The target is phosphoribosyl-ATP pyrophosphatase.

Target sequence: MSDVLQSLYGTVTRRKSENREGSYTCYLFEQGLDKILKKCGEECSEVIIAAKNGNNHETVMEISDLLYHLTVLMVQEGITPEAVEAELEKRSHKTGNLKKFHKADRNT

Starting nanobody (VHH), numbered sequentially along the chain: QLQLVESGGGLVQAGGSLRLSCTASGSAKIMGWFRQGPGKEREFVAYIYGSGGSTYYADSVKGRFTISRDNAKNTLYLQMNSLKSEDTAVYYCAAKRTHYEDKEVWGKGTRVTVSS

Predicted starting complex, target first:
Amino acid sequence: MSDVLQSLYGTVTRRKSENREGSYTCYLFEQGLDKILKKCGEECSEVIIAAKNGNNHETVMEISDLLYHLTVLMVQEGITPEAVEAELEKRSHKTGNLKKFHKADRNT
Amino acid sequence: QLQLVESGGGLVQAGGSLRLSCTASGSAKIMGWFRQGPGKEREFVAYIYGSGGSTYYADSVKGRFTISRDNAKNTLYLQMNSLKSEDTAVYYCAAKRTHYEDKEVWGKGTRVTVSS
Repeated sequence: MSDVLQSLYGTVTRRKSENREGSYTCYLFEQGLDKILKKCGEECSEVIIAAKNGNNHETVMEISDLLYHLTVLMVQEGITPEAVEAELEKRSHKTGNLKKFHKADRNT
Repeated sequence: QLQLVESGGGLVQAGGSLRLSCTASGSAKIMGWFRQGPGKEREFVAYIYGSGGSTYYADSVKGRFTISRDNAKNTLYLQMNSLKSEDTAVYYCAAKRTHYEDKEVWGKGTRVTVSS
């Protein structure tokens, strides 16, 4: 899972530097932040539609495309995969608020 | 395996029009046209993004060529108007199943010859 985000980031970064005519990635960077943001919103809508239609295969495809466009946004803005992963790790560790409720479990 | 079959190529006079078709054996996220002129490298012509119909053209064809697709038929079109002798090439249909893949799947090509 985390390797996929790192790999995708590397791929998008490489494509940006290749500067090829006809590259969709290069086109997005040429158009700039507003276009990239619009595409992120559109792909999120595609995920919703695919899921609503009950098409799991298409839903997987649309989620993958959303992650791709989010990764383009990250490269555009200088947001690293490490920063995103660190935030997610932080949220998954509730060290300051975790309590063990052994007495409550035994009352039932 | 995704397979692409082009059709509609032929001989046409300069200033004329021609419509190319490409039928795919399945769906793809990105479909497009490339061309290879005599003694030249293969070059990008146009892409179409399937879900929203967003289109992207090489500068050399903007305003003259129109790319479109019929998702229900898995068919890609290229309407070529105001053709010039420099448009003479083998035109290849290309497709990517996803946005992040590097490699296109290619058709065999269809020949377009524009005579003066």

All structures and outcomes here reflect a computational prediction of the interface, not a laboratory measurement.

## Variant 1: H99Q

H99Q, in the binder's CDR3 loop, is predicted to be harmful. The histidine lies against target Y24, D65, Y68 and H69 and hydrogen-bonds to D65. With glutamine, the complex cannot be modelled reliably, so no new contacts are available to explain the drop. The starting design is retained.

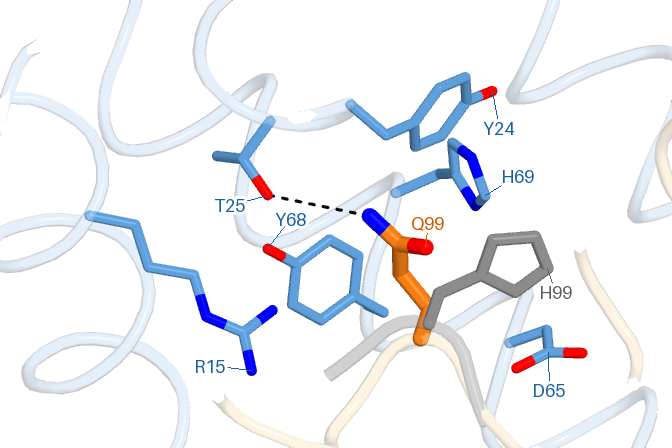
H99Q near target R15, Y24, D65, Y68 and H69, with the old side chain gray, the new one orange and target residues blue. In every panel, a dashed line is a polar contact in that particular model; only those that persist from model to model count as bonds in the text.

## Variant 2: H99V

H99V is predicted to be harmless, without being an improvement. Valine keeps the contact with target Y68 and hydrogen-bonds to R15 through the backbone, but gives up the histidine's other partners. New contacts from binder Y47 to target Y24, and binder Y49 to target H69, may compensate. The binder keeps H99.

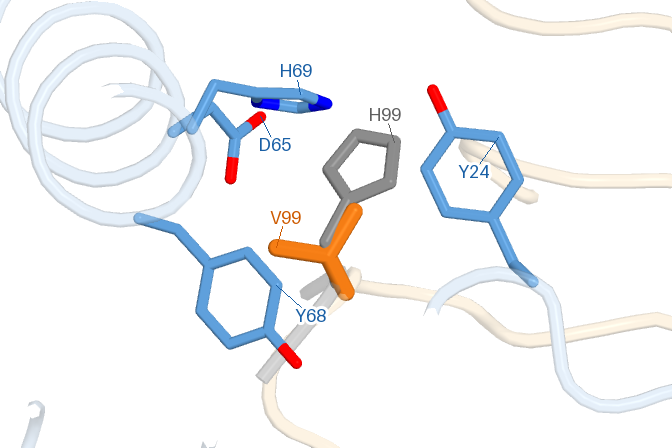
H99V beside target Y24, D65, Y68 and H69.

## Variant 3: A28T

A28T ranks about level with the starting design and is not carried forward. Neither residue at this CDR1 position touches the target consistently, which probably explains why the added bulk makes little difference.

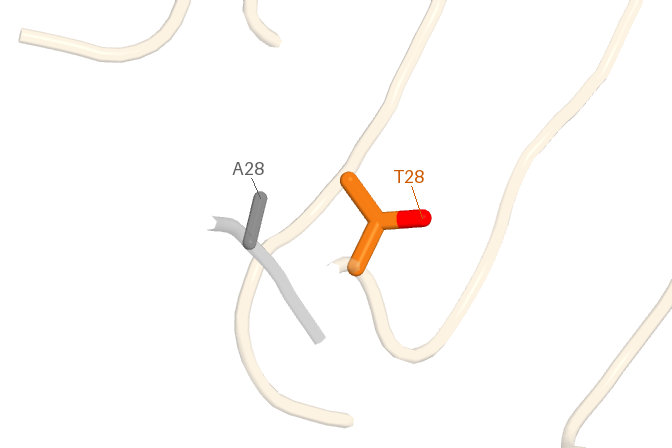
A28T, with no target residue near enough to be drawn.

## Variant 4: S54D

Predicted affinity is much higher with S54D, in CDR2. Serine has no stable partner, whereas aspartate rests against target Y27 and forms salt bridges with K35 and K39. Placing a negative charge beside these helical lysines is the likely benefit. Binder Y49 also gains a hydrogen bond to the backbone of target G22. This variant becomes the best design so far.

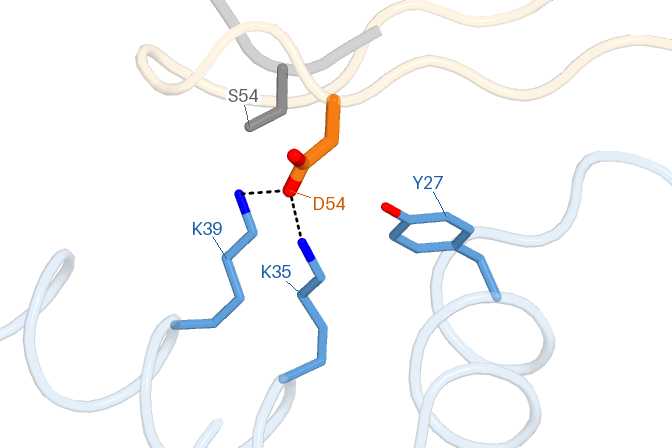
S54D with target Y27, K35 and K39.

## Variant 5: E101S

E101S, in CDR3, is expected to hurt and is set aside. Both residues only graze target R15, so direct contacts explain little. Neighbouring binder D102 loses its salt bridge to target R14, although binder Y100 gains contact with target T11. Removing negative charge near the target's arginines may be the cost.

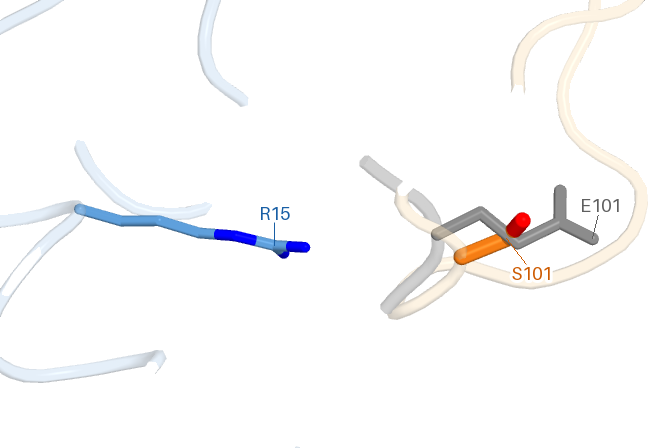
E101S next to target R15.

## Variant 6: Y47F/Y49H

Y47F/Y49H ranks higher and becomes the best design so far. At the start of CDR2, binder Y47 touches only target G22, while F47 also reaches the Y24 and Y27 rings. Binder H49 stays against target Y24 but lacks the tyrosine's Y27 contact and hydrogen bond to the G22 backbone. Binder S51 gains hydrogen bonds with target K39 and E43. Better aromatic packing is plausible, but this variant alone cannot separate the replacements.

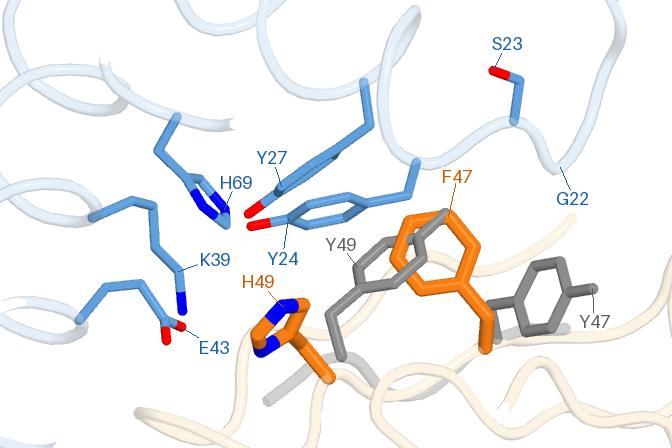
Y47F/Y49H among target G22, Y24, Y27, K39 and E43.

## Variant 7: H49Y

Restoring tyrosine with H49Y lowers predicted affinity. Like histidine, it touches target Y24, and it adds a K39 contact and a hydrogen bond to E43. However, binder S51 loses its own bond to target E43, suggesting that the larger ring competes with its neighbour. With F47 present, the binder's H49 is favored and stays.

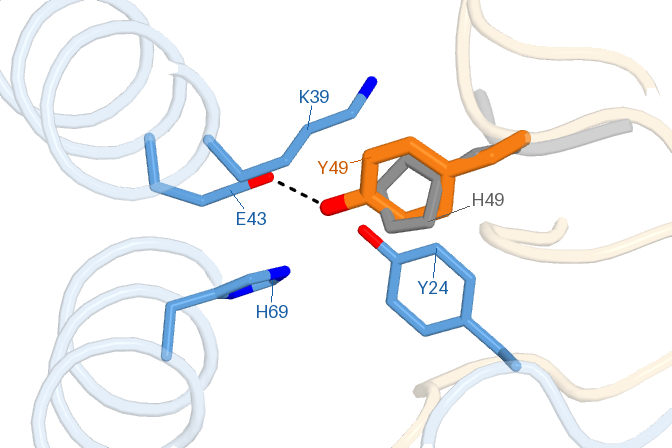
H49Y near target Y24, K39, E43 and H69.

## Variant 8: H99W

H99W is predicted to be very harmful. Tryptophan keeps target Y24 and Y68, adds D65 and H69, and hydrogen-bonds to E43, but the backbone bond with R15 disappears. Binder S51 also loses its bonds with target K39 and E43. The bulky indole appears to gain its contacts at the expense of others, and it is not adopted.

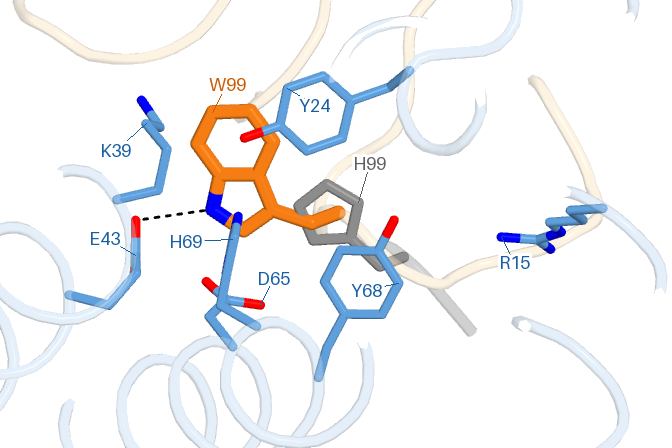
H99W among target R15, Y24, E43, D65, Y68 and H69.

## Variant 9: F47Y/H99W

F47Y/H99W ranks far lower than the best design so far. The binder shifts on the target, and its residue 47 loses target Y24 and Y27, keeping only G22. Binder W99 again bonds to target E43 and lacks the backbone bond with R15, while binder S51 loses its bonds with target K39 and E43. Either replacement could contribute, and neither is kept.

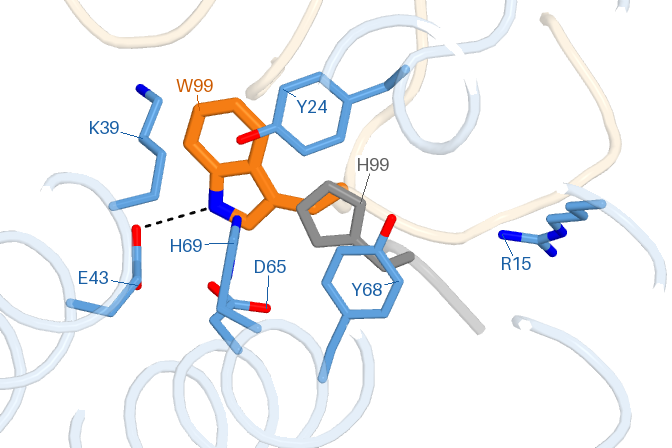
The H99W replacement of this pair, with target R15, Y24, E43, D65, Y68 and H69.

## Variant 10: F47Y

With F47Y alone, predicted affinity is much lower. Adding only a hydroxyl costs the ring its contacts with target Y24 and Y27, leaving G22. Hydrogen bonds from binder S51 to target K39 and E43, and binder D54 to target Y27, also vanish. The polar group probably fits poorly where the plain ring packs, so phenylalanine remains.

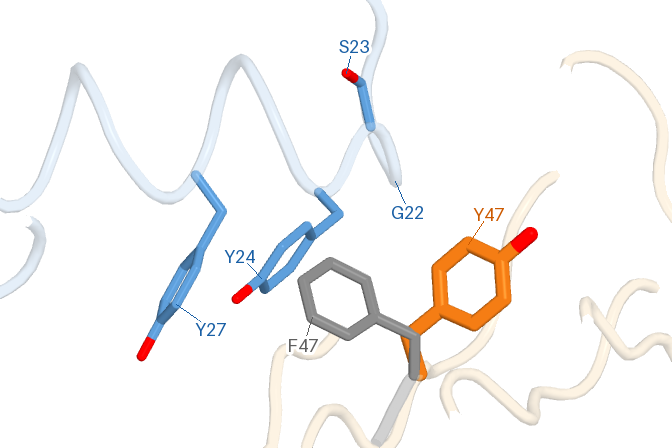
F47Y beside target G22, S23, Y24 and Y27.

## Variant 11: K29Y

K29Y, in CDR1, is expected to hurt severely. Lysine forms salt bridges with an acidic cluster on the target helices: E43, E62 and D65. Tyrosine lies against target Y24 and D65 and hydrogen-bonds to E43 and H69, but these neutral contacts seem a poor substitute for positive charge. The lysine is retained.

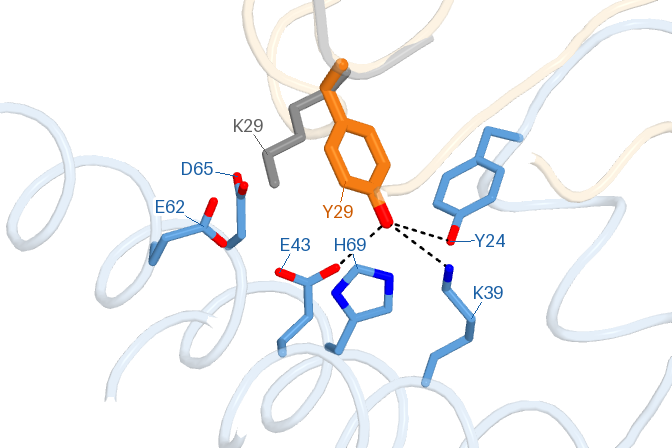
K29Y with target Y24, E43, E62, D65 and H69.

## Variant 12: H99Y

H99Y is predicted to be helpful and gives a new best design so far. Tyrosine retains target Y24 and the backbone bond with R15. It leaves Y68 but reaches K39, E43, D65 and H69, adding a hydrogen bond to K39 and a backbone bond with D65.

Binder H49 gains hydrogen bonds to target Y27 and K39, while binder S51 loses those with target K39 and E43. A single ring tipped with a hydroxyl may have the reach to engage target K39 while preserving the loop's hold on R15.

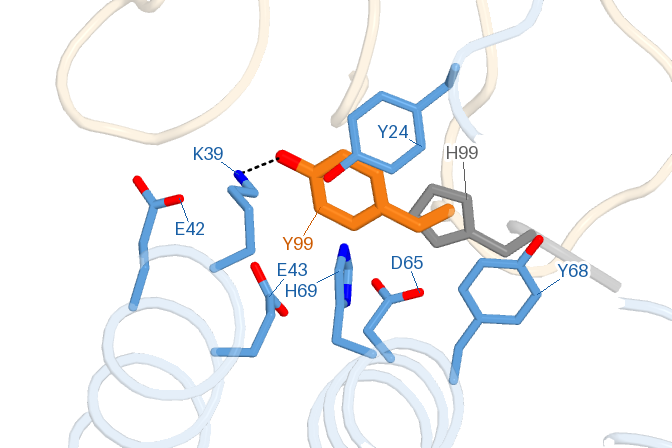
H99Y among target Y24, K39, E43, D65, Y68 and H69.

## Variant 13: Y99H/D102F

Predicted affinity is far lower for Y99H/D102F, and the pair is dropped. Histidine gives up target K39 and E43. Further along CDR3, phenylalanine only brushes target T11 and R15, where aspartate forms salt bridges with R14 and R15. The lost charge pairing probably adds to the cost of reverting position 99, although D102F is not tested alone.

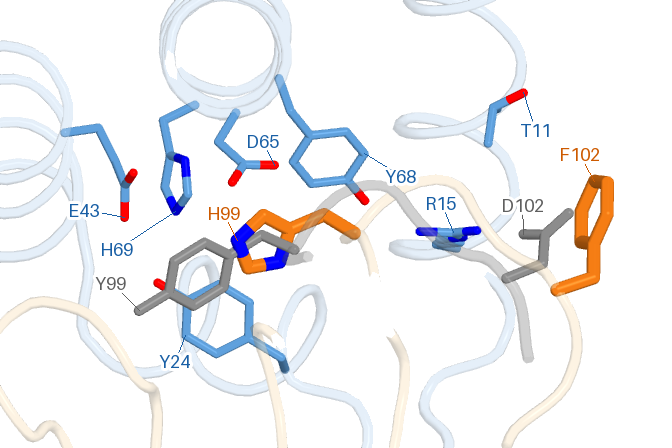
Y99H/D102F near target T11, R15, Y24, D65, Y68 and H69.

## Variant 14: S51N/Y100A

S51N/Y100A leaves predicted affinity about the same and is not carried forward. In CDR2, asparagine exchanges serine's hydrogen bonding with target E42 for E46. In CDR3, alanine loses packing against target S64 and D65 but keeps Y68 and the backbone bonds with R15 and D65. The backbone may matter more than the ring here, though the replacements could also offset each other.

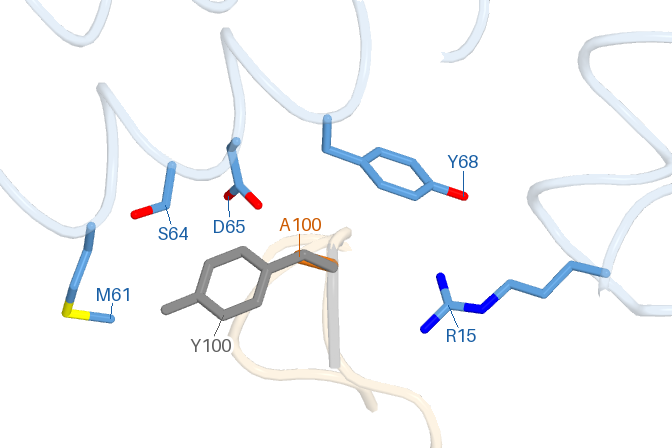
The Y100A replacement of this pair, with target R15, M61, S64, D65 and Y68.

## Variant 15: F47I

F47I is predicted to be strongly harmful. Phenylalanine spans target G22, Y24 and Y27, whereas isoleucine scarcely reaches G22. Binder H49 also loses its hydrogen bonds to target Y27 and K39. Hydrophobic character alone appears insufficient, and the best design so far is unchanged.

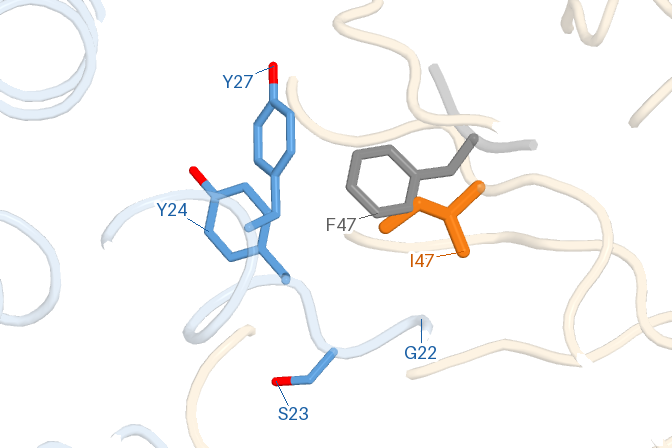
F47I next to target G22, S23, Y24 and Y27.

## Variant 16: F47V

F47V ranks much lower and is discarded. Valine makes only glancing contact with target G22 and misses Y24 and Y27, and binder H49 again loses its hydrogen bonds. Both branched side chains seem to lack the reach and flat face that let phenylalanine meet the target's tyrosines.

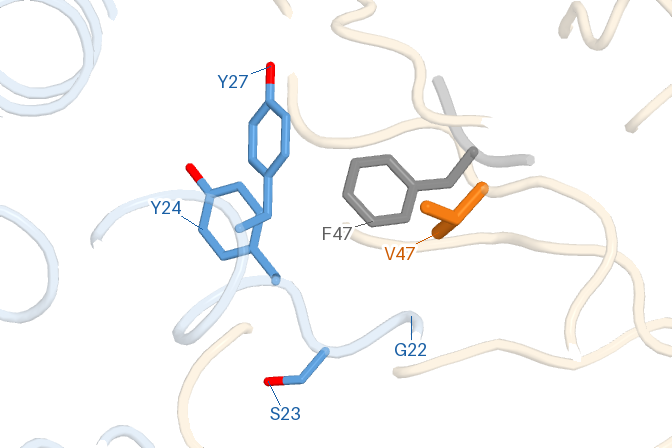
F47V with target G22, S23, Y24 and Y27.

## Variant 17: H49Y

H49Y, now in a binder carrying Y99, is expected to hurt greatly. Tyrosine still lies against target Y24 and Y27 but lacks histidine's hydrogen bonds to Y27 and K39. Binder Y99 loses its bond to target K39 too. The compact histidine, which is retained, probably fits a shared polar network that the longer ring disrupts.

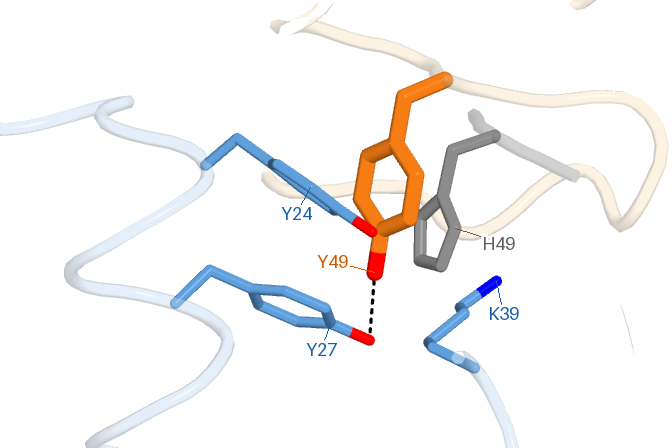
H49Y beside target Y24, Y27 and K39.

## Variant 18: I30T

With I30T, in CDR1, predicted affinity is much lower. Both residues touch target Y24, but the smaller, more polar threonine may cover that ring less well. Salt bridges from binder K29 to target E43 and binder D54 to target K38 also disappear, though the aspartate pairs with target K39 instead. Isoleucine stays.

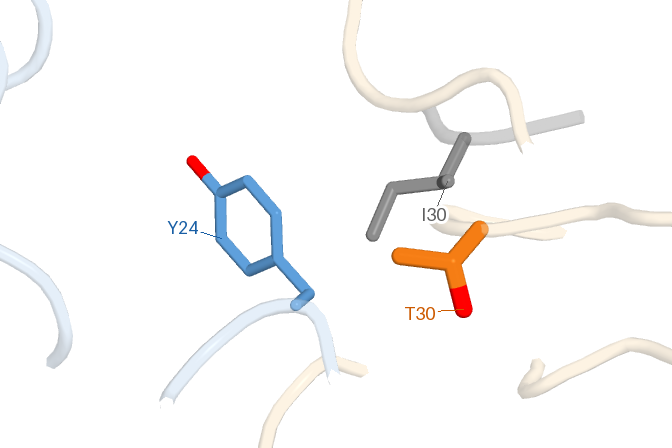
I30T against target Y24.

## Variant 19: Y100D

Y100D is predicted to be highly harmful and is not adopted. Aspartate keeps target Y68 but loses the packing against S64 and D65 and the backbone bonds with R15 and D65. Alanine preserves those bonds in S51N/Y100A, so repulsion from target D65 is a likelier cause than the missing ring.

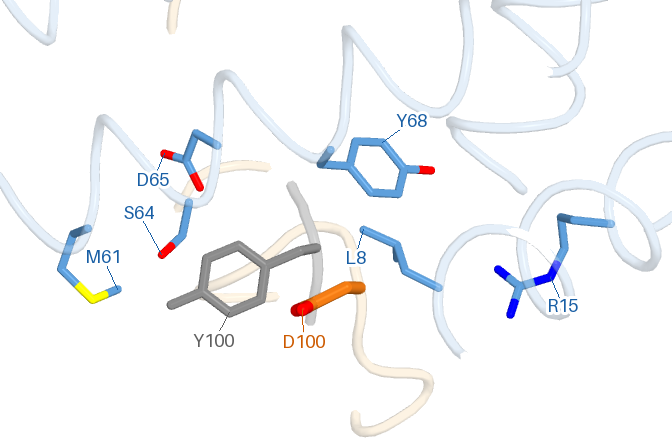
Y100D near target R15, M61, S64, D65 and Y68.

## Final design and target preferences

The best design overall is variant 12, which carries Y47F/Y49H/S54D/H99Y. It ranks far higher than the starting design, and its interface is predicted with confidence.

Final sequence: QLQLVESGGGLVQAGGSLRLSCTASGSAKIMGWFRQGPGKEREFVAFIHGSGGDTYYADSVKGRFTISRDNAKNTLYLQMNSLKSEDTAVYYCAAKRTYYEDKEVWGKGTRVTVSS

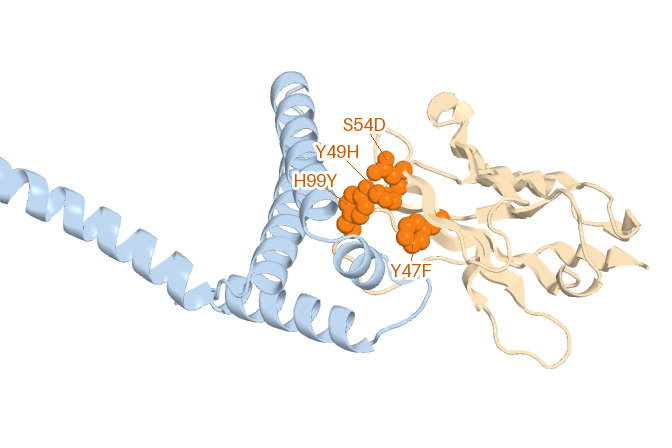
The final complex, with the target pale blue, the binder pale orange and the Y47F/Y49H/S54D/H99Y side chains as orange spheres.

The predictions favor a binder that covers the target's G22, Y24 and Y27 patch with well-fitted nonpolar side chains: phenylalanine at binder position 47 and isoleucine at 30. Beside that patch, they favor histidine at 49 and tyrosine at 99, both hydrogen-bonded to target K39.

Complementary charges surround this core. Binder K29 meets target E43 and E62, binder D54 meets target K35 and K38, and the binder's acidic E101 and D102 lie by target R14 and R15. Binder position 100 seems to need intact backbone bonds with target R15 and D65 more than a large side chain.

The predictions disfavor tyrosine or branched aliphatic residues at binder position 47, tyrosine at 49, threonine at 30, tryptophan or glutamine at 99, aspartate at 100, and removal of the complementary charges. A larger side chain that touches more of the target can still rank lower, apparently when it costs its neighbours their hydrogen bonds.